The target is a bacterial MmcQ-like protein.

Target sequence: MDFQQLRRYCLAKPGAIEDFPFGDDTHVIKVGGKMFALLTEKEQIPHISLKGEPEFSELLRAQYDAVKPGYHLNKRHWNTAEMDGSLPEEEVKGWIDLSYQLVVKGLKKAVRDELLM

Starting antibody Fv, with heavy and light chains each numbered sequentially: VH: EVQLVESGGGLVQPGGSLRLSCAASGFTLSDYWMHWVRQAPGKGLEWVASIHSDADVTYYADSVKGRFTISADTSKNTAYLQMNSLRAEDTAVYYCARTSTPVGTPRVSGRLYWGQGTLVTVSS VL: DIQMTQSPSSLSASVGDRVTITCRASQSILTYPAWYQQKPGKAPKLLIYSATRLESGVPSRFSGSRSGTDFTLTISSLQPEDFATYYCQQTDLVTMWLTFGQGTKVEIK

Predicted complex (target, then binder):
Amino acid sequence: MDFQQLRRYCLAKPGAIEDFPFGDDTHVIKVGGKMFALLTEKEQIPHISLKGEPEFSELLRAQYDAVKPGYHLNKRHWNTAEMDGSLPEEEVKGWIDLSYQLVVKGLKKAVRDELLM
Amino acid sequence: EVQLVESGGGLVQPGGSLRLSCAASGFTLSDYWMHWVRQAPGKGLEWVASIHSDADVTYYADSVKGRFTISADTSKNTAYLQMNSLRAEDTAVYYCARTSTPVGTPRVSGRLYWGQGTLVTVSS
Amino acid sequence: DIQMTQSPSSLSASVGDRVTITCRASQSILTYPAWYQQKPGKAPKLLIYSATRLESGVPSRFSGSRSGTDFTLTISSLQPEDFATYYCQQTDLVTMWLTFGQGTKVEIK
Repeated sequence: MDFQQLRRYCLAKPGAIEDFPFGDDTHVIKVGGKMFALLTEKEQIPHISLKGEPEFSELLRAQYDAVKPGYHLNKRHWNTAEMDGSLPEEEVKGWIDLSYQLVVKGLKKAVRDELLM
Repeated sequence: EVQLVESGGGLVQPGGSLRLSCAASGFTLSDYWMHWVRQAPGKGLEWVASIHSDADVTYYADSVKGRFTISADTSKNTAYLQMNSLRAEDTAVYYCARTSTPVGTPRVSGRLYWGQGTLVTVSS
Repeated sequence: DIQMTQSPSSLSASVGDRVTITCRASQSILTYPAWYQQKPGKAPKLLIYSATRLESGVPSRFSGSRSGTDFTLTISSLQPEDFATYYCQQTDLVTMWLTFGQGTKVEIK
């Protein structure tokens, strides 16, 4: 997947919005005011940072060289995937889905109620 | 102003094919999740497929996976359901539906806007 | 997969009766259901969204409530035009899969 394909996949998640709190080159994708994906591109290689359960995040890092602990993020919950061609696209989409689900499940009730209005 | 108009239904023999169309007006189709939902005579509502054409994402119910294809032509603002290898149990009114909120807004209502449906009859 | 179980599957009632239809999710859900009314030969019509919110133009005798995984549609005083089939519907936020209850047919006694 190229950068725009990843970005559009993330933004297709219901209630997802894009923000640039760290400058124009860093795309933060939020739901209910909380980040579930962070996208950057370095030398035309996309990087996506996603939330996961700590044990699953460790499994992915052990399984794929292109998956590293999240840069500037809680390393127990966040991985960064380098889209260098080595990662299966359908698995990456699944990781985005899991990150989105975890963030929505963690929203405070008032925030989730506002999202669902 | 928002309208969804289904067409392409008719009588077809088992094993045959049909393509349904959902012509959208009053909104840009690629900004929304679009769905096909069917209802067999005297039965309840059954989800068939979903598409977000901008993200190139599709989902299918198990009962139609491999036989049906949902697609969109953004230049015509129209969604499609290509139905192949039709069976008698595919006989239903097919509704096109759109989510109430576009992608890129910070709200999700879960409600749908419906077309009026098109009848597909699969019979010898 | 989340299942939405409606009860009852049918009921008979008289004009003026209070009618209650329940929809139960098989597990905790991230969204709140919508409720639809459907008359023969017509597309479903939205009544309630986000479990409790009344759609514009829908009479105030319709209301929705929730308690845990139980969602309820109430018609406070049944009118002749309310004889129809009612469906609850939930949307999976991750996959956009739609799940419908099996329907509740409200018939005149």

All structures and binding effects here are computed rather than measured, so they may be mistaken.

Heavy P106 rests against target I17, while heavy T105 grazes target G15, A16 and I17. What would you expect from trying heavy T105G and P106D together?

Result: A large predicted decline. The candidate has no reliable pose, so its contacts can't be read. Adding glycine and removing proline may loosen the CDR-H3 loop.

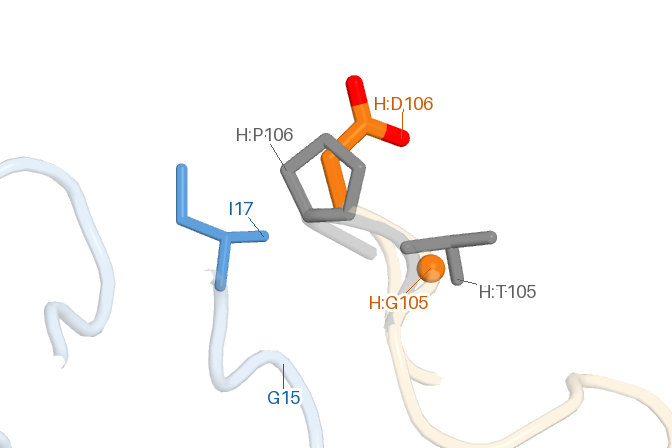
Heavy P106D and T105G near target G15 and I17, with old side chains gray, new ones orange and target residues blue. Throughout, dashed lines are the polar contacts of just the one model drawn; only those that persist from model to model count as bonds in the text.

Heavy T99 has no consistent contact, and light T31 just brushes target L116. How does a candidate with heavy T99M and light T31S compare with the starting design?

Result: It is predicted to bind better, and becomes the parent for further mutations. Light S31 keeps the same faint contact, while heavy M99 reaches target P14, whose nonpolar ring plausibly suits a long, flexible methionine.

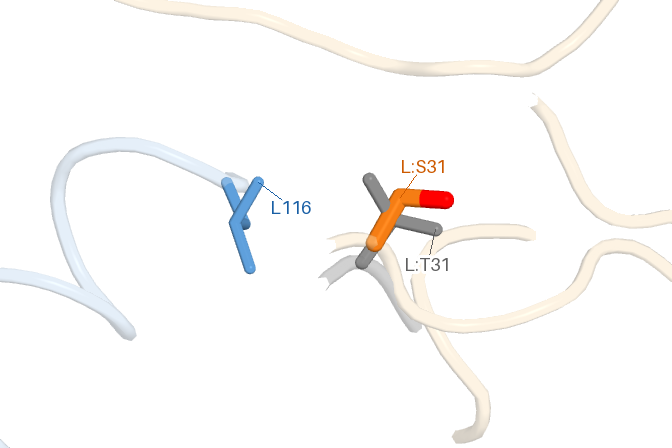
Light T31S beside target L116.

Heavy G104 skims target L11, A16 and I17, and light Y32 hydrogen-bonds to target D113 and leans on L116. Could heavy G104P with light Y32T cost the binder some grip?

Result: Yes, the predicted grip loosens sharply, and no dependable pose emerges. Proline may distort the loop, or threonine may fall short of tyrosine's partners.

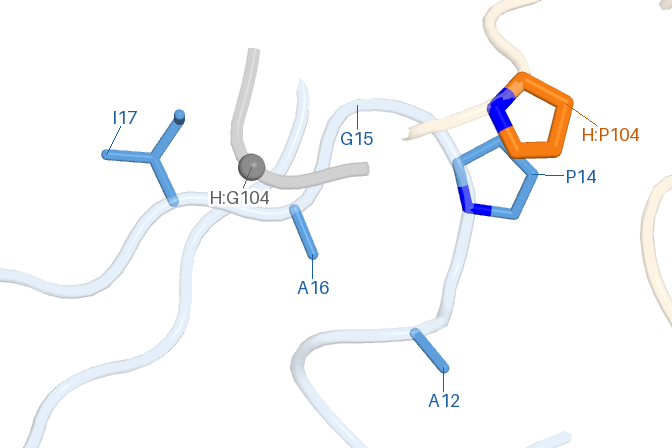
Heavy G104P laid onto the parent's pose, with target A12, P14, G15, A16 and I17.

Light S31 lies at the edge of target L116. What does reverting it with light S31T do?

Result: Predicted binding is essentially unchanged, and the parent keeps serine. Threonine grazes the same residue, and heavy R107 picks up target M117. This points to heavy T99M as the source of the earlier gain.

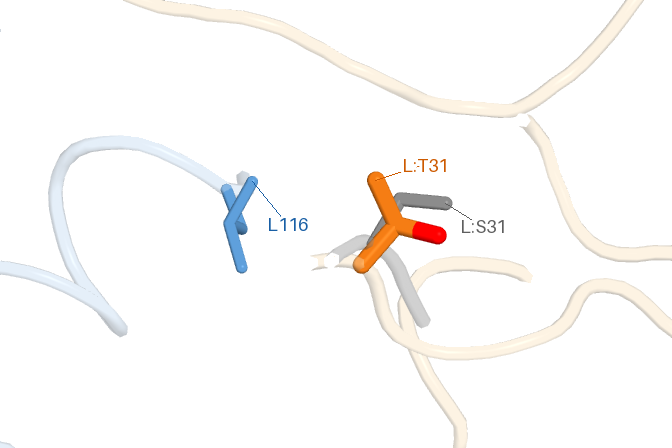
Light S31T beside target L116.

Heavy W33 hydrogen-bonds to the backbone of target A12, and heavy G104 skims target L11, A16 and I17. What would you anticipate from heavy W33M plus G104S?

Result: A steep computed decline, with no trustworthy pose. Methionine cannot donate tryptophan's hydrogen bond, and the loop may need glycine's flexibility, but the two effects can't be separated.

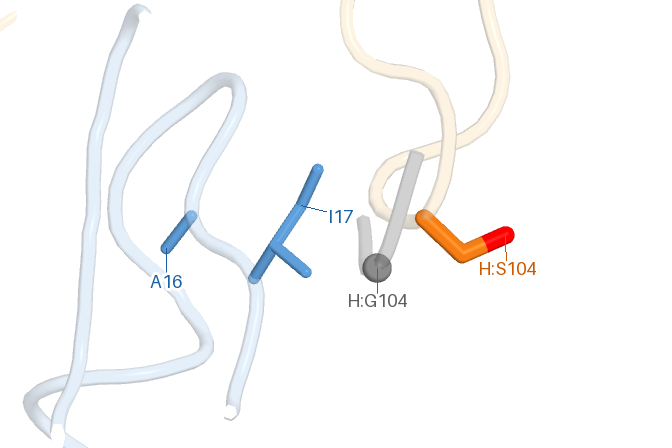
Heavy G104S with target A16 and I17.

Heavy A55 touches target R8, while heavy V108 sits on target P14 and pairs backbones with target L115. How does heavy A55T with V108L measure up against the parent?

Result: It is expected to bind far worse. Heavy T55 adds target A12, and heavy L108 adds packing on target L115 and L116. However, heavy P106 leaves target I17, and heavy R107 loses its salt bridge to target E114. The extra bulk may displace CDR-H3.

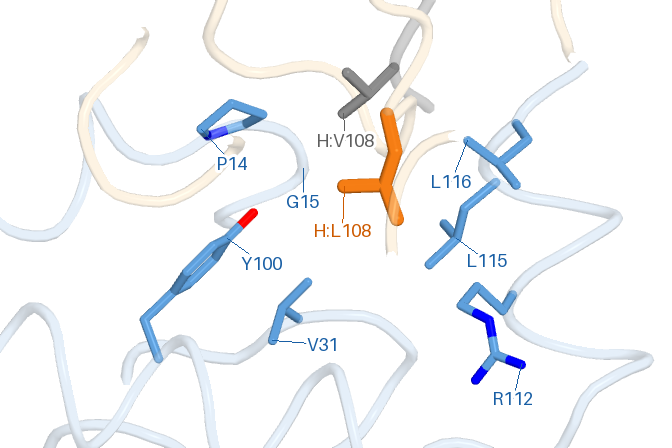
Heavy V108L among target P14, G15, V31, Y100, R112, L115 and L116.

Light S50 hydrogen-bonds to the backbone of target L116. Could light S50G weaken the binder's hold?

Result: Yes, the modelled hold weakens. Glycine makes no lasting contact, and losing serine's hydroxyl is the likely cost.

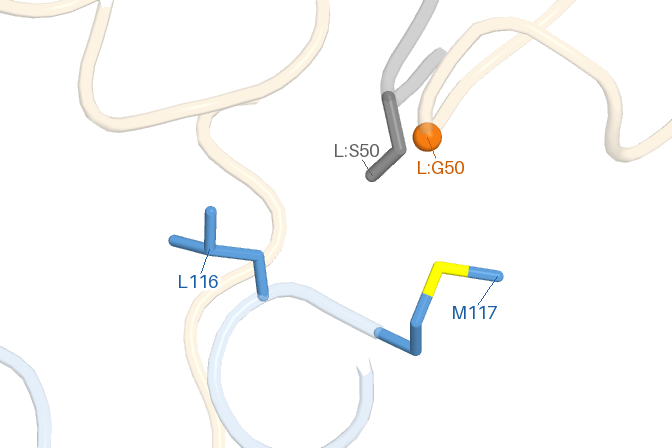
Light S50G with target L116 and M117.

Heavy Y59 hydrogen-bonds to target Y9, and light L93 lies against target P14. What do heavy Y59H and light L93P do to binding?

Result: They are predicted to impair it severely, leaving the pose uncertain. Histidine has less reach than tyrosine, and proline could reshape CDR-L3, so either may be responsible.

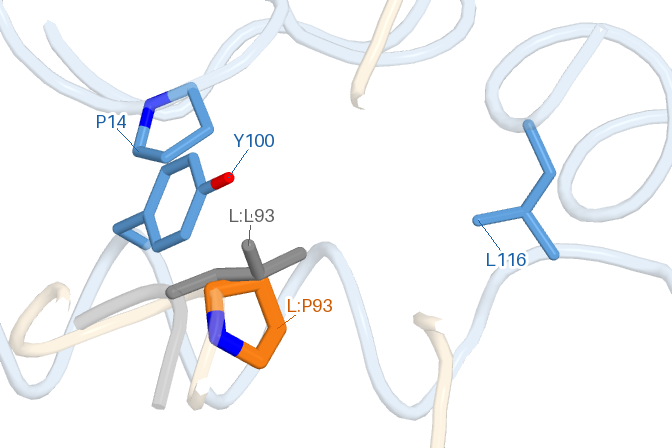
Light L93P with target P14, Y100 and L116.

Heavy V108 covers target P14 and bonds to the backbone of target L115. What would you expect from heavy V108L alone?

Result: A predicted decline. Leucine again adds packing on target L115 and L116, and heavy R107 finds target G15 and M117. Yet the target I17 contact and E114 salt bridge vanish again, implicating leucine in those losses. The paired candidate's larger drop suggests heavy A55T does additional harm.

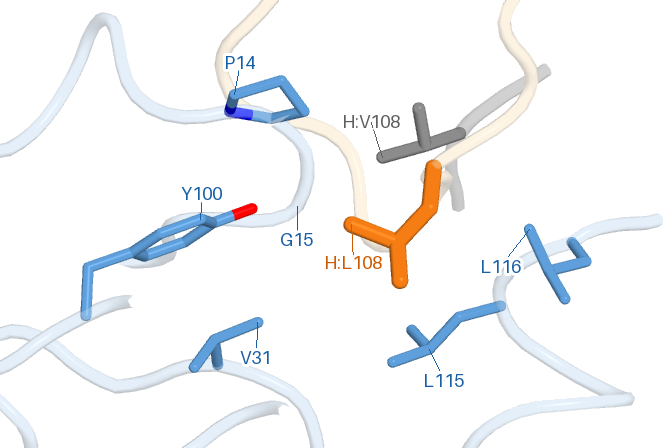
Heavy V108L among target P14, G15, V31, Y100, L115 and L116.

Heavy T105 makes only glancing contact with target G15, A16 and I17. How does heavy T105W compare with the parent?

Result: It is predicted to roughly match the parent, which is retained. Tryptophan merely brushes target G15 and A16, suggesting room for bulk but little to gain from it.

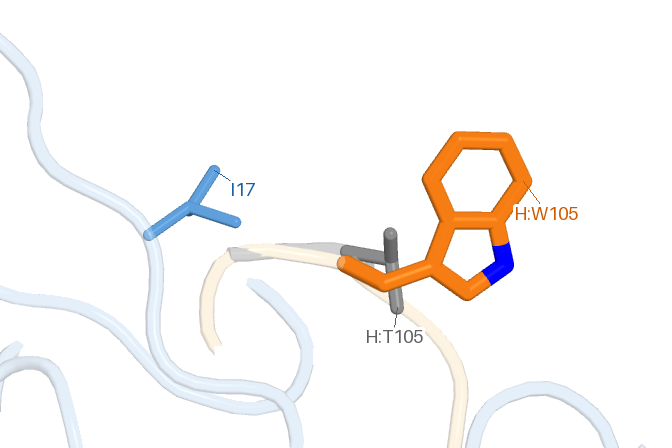
Heavy T105W near target I17.

Light L30 nestles against target V104 and K105. Could light L30Y cost some grip?

Result: Yes, the computed grip loosens. Tyrosine keeps both partners and adds target R112. Elsewhere, light L93 gains target L116, and heavy Y59 switches its hydrogen bond from target Y9 to K13. The larger ring may nudge the binder into a poorer fit.

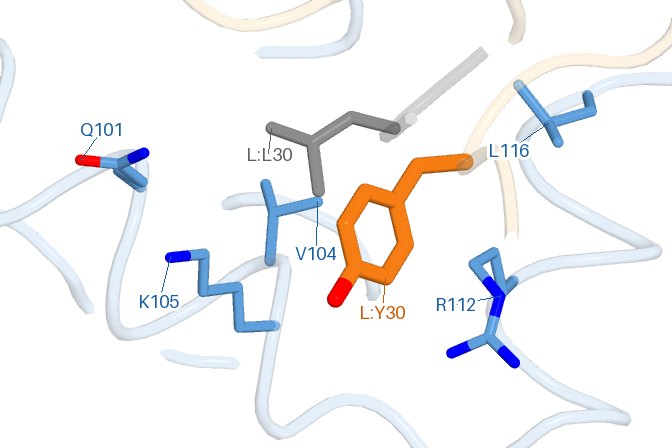
Light L30Y with target Q101, V104, K105, R112 and L116.

Light L93 presses on target P14. What is the effect of light L93V?

Result: It greatly impairs predicted binding. Valine keeps target P14 and adds Y100, while heavy V108 gains packing on target L115 and L116. These contacts don't explain the drop.

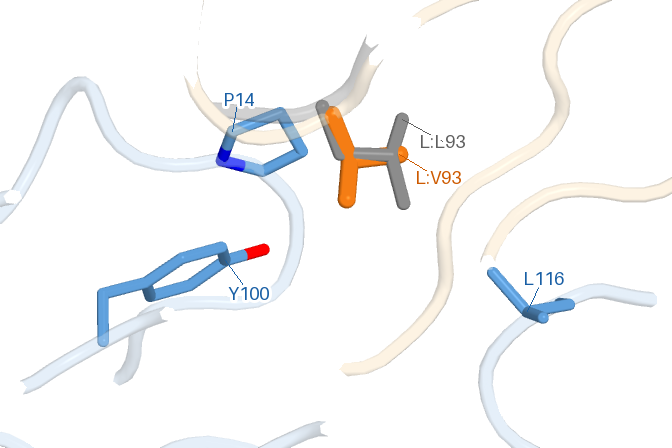
Light L93V with target P14, Y100 and L116.

Heavy P106 rests on target I17. If you tried heavy P106M, what would you anticipate?

Result: A large predicted decline, although methionine still meets target I17 and heavy R107 gains target M117. Proline's value probably lies in shaping the loop, which also fits the candidate carrying heavy P106D.

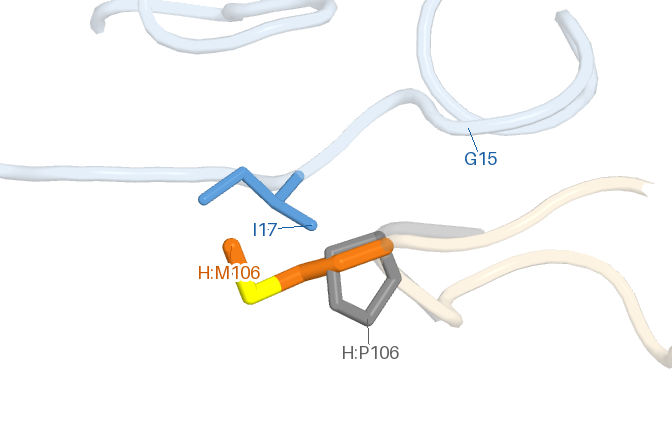
Heavy P106M with target G15 and I17.

Heavy A55 tucks against target R8. How does heavy A55I fare against the parent?

Result: It is expected to underperform. Isoleucine spreads across target R8, Y9 and A12, but the hydrogen bonds from heavy W33 and Y59 disappear, as does the heavy R107 salt bridge. Like threonine, it may be too bulky here.

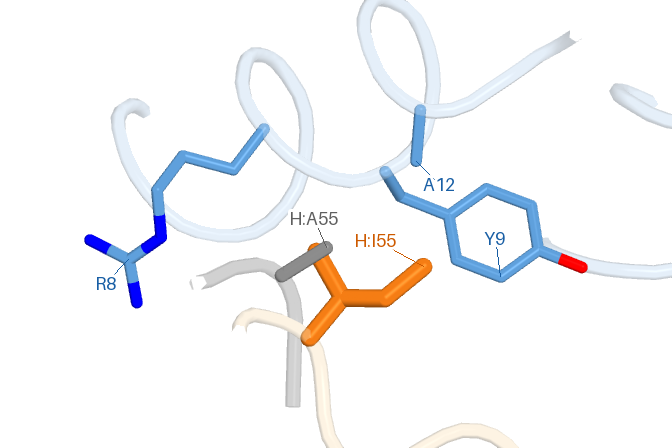
Heavy A55I with target R8, Y9 and A12.

Heavy G110 has no stable contact with the target. Could heavy G110L loosen the binder's hold?

Result: No, the predicted hold tightens, and this candidate becomes the parent. Leucine also stays off the target, so it may act by steadying CDR-H3. Heavy R107 and V108 engage target M117, and heavy D54 gains a backbone hydrogen bond with target R8. Meanwhile, heavy A55 comes off target R8 and light Y32 off target L116.

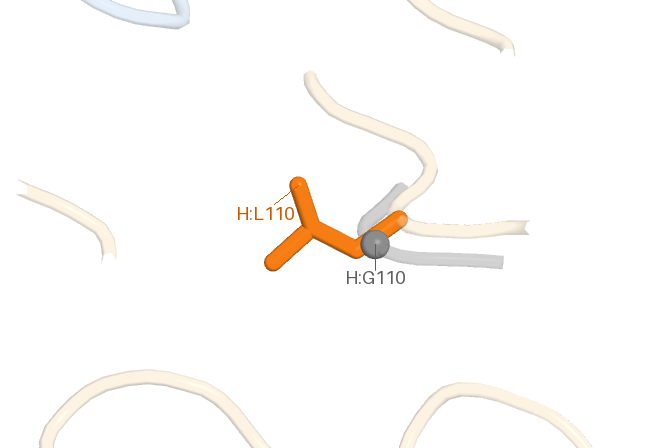
Heavy G110L, with no target residue close enough to draw.

Heavy D54 has that backbone hydrogen bond with target R8, and light Y32 now only grazes target D113. What do heavy D54R and light Y32W do together?

Result: They leave computed binding about the same, and neither is kept. Arginine lies against target R8, while tryptophan finds no steady partner. The salt bridge to target E114 and packing on target V104 are lost, but light R66 also moves away from the like-charged target K109, which may compensate.

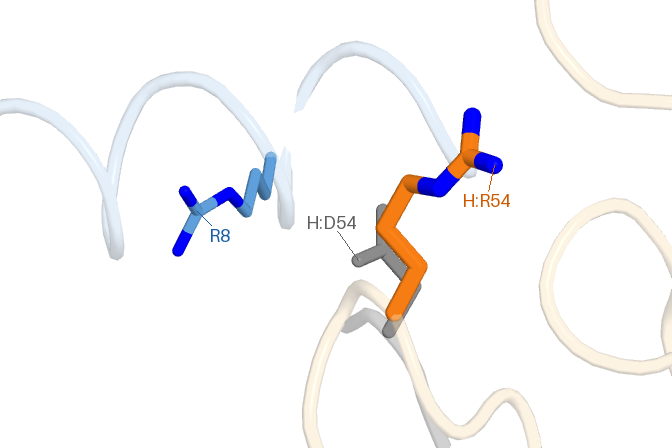
Heavy D54R beside target R8.

Light W97, in CDR-L3, makes no sustained target contact. What would you expect from light W97I?

Result: A predicted improvement, and the mutation is kept. Isoleucine doesn't engage the target either, but heavy D54 forms a salt bridge with target R8, heavy A55 meets target Y9, and heavy V108 settles against target L115. The smaller side chain may let the loops seat better.

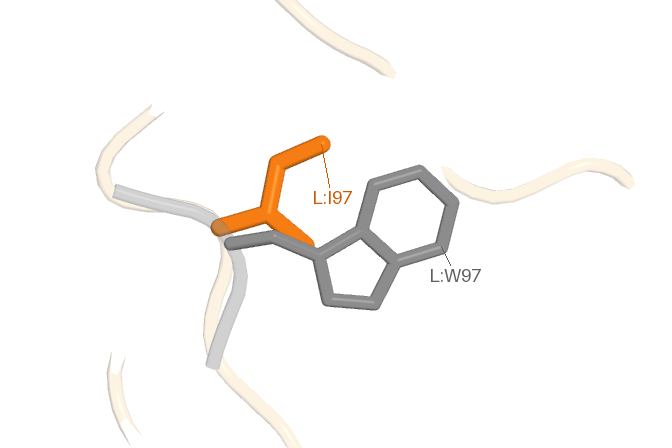
Light W97I, with no target residue close enough to draw.

This candidate is the best overall, carrying heavy T99M and G110L with light T31S and W97I. Its interface is confidently modelled, and it is predicted to bind far better than the starting design.

Final sequence: VH: EVQLVESGGGLVQPGGSLRLSCAASGFTLSDYWMHWVRQAPGKGLEWVASIHSDADVTYYADSVKGRFTISADTSKNTAYLQMNSLRAEDTAVYYCARMSTPVGTPRVSLRLYWGQGTLVTVSS VL: DIQMTQSPSSLSASVGDRVTITCRASQSILSYPAWYQQKPGKAPKLLIYSATRLESGVPSRFSGSRSGTDFTLTISSLQPEDFATYYCQQTDLVTMILTFGQGTKVEIK

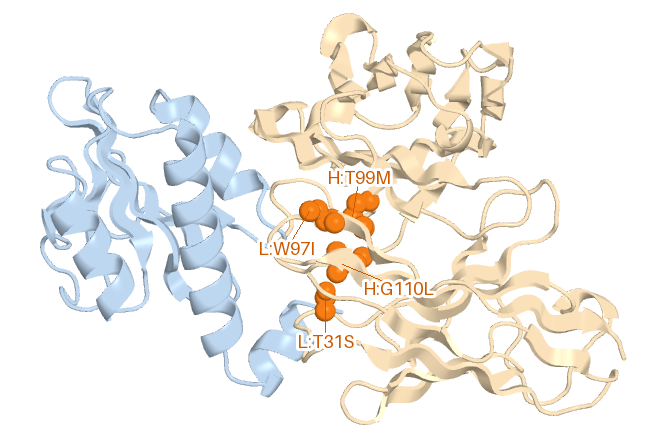
The final complex, with the target pale blue, the binder pale orange and side chains that differ from the start as orange spheres.

The predictions favor a binder that covers target P14, Y100, L115 and L116 with well-sized nonpolar side chains. Heavy V108 and light L93, V94 and M96 carry this patch, with backbone hydrogen bonds to target L115 and K13. Around it, they favor proline at heavy 106 against target I17, leucine at light 30 against target K105, and serine over glycine at light 50. Along the target helix bearing R8, Y9 and A12, the best model uses a small heavy A55, an acidic heavy D54 and a hydrogen bond from heavy W33, though the last two are never tested alone.

The predicted gains come from aliphatic or methionine side chains at positions that initially lack steady contact: heavy 99, heavy 110 and light 97. The predictions argue against extra bulk at heavy 55, heavy 108 or light 30, against replacing heavy P106 or light L93, and, less certainly, against changing heavy G104. On this target, they favor preserving the fit of the loops over simply touching more residues.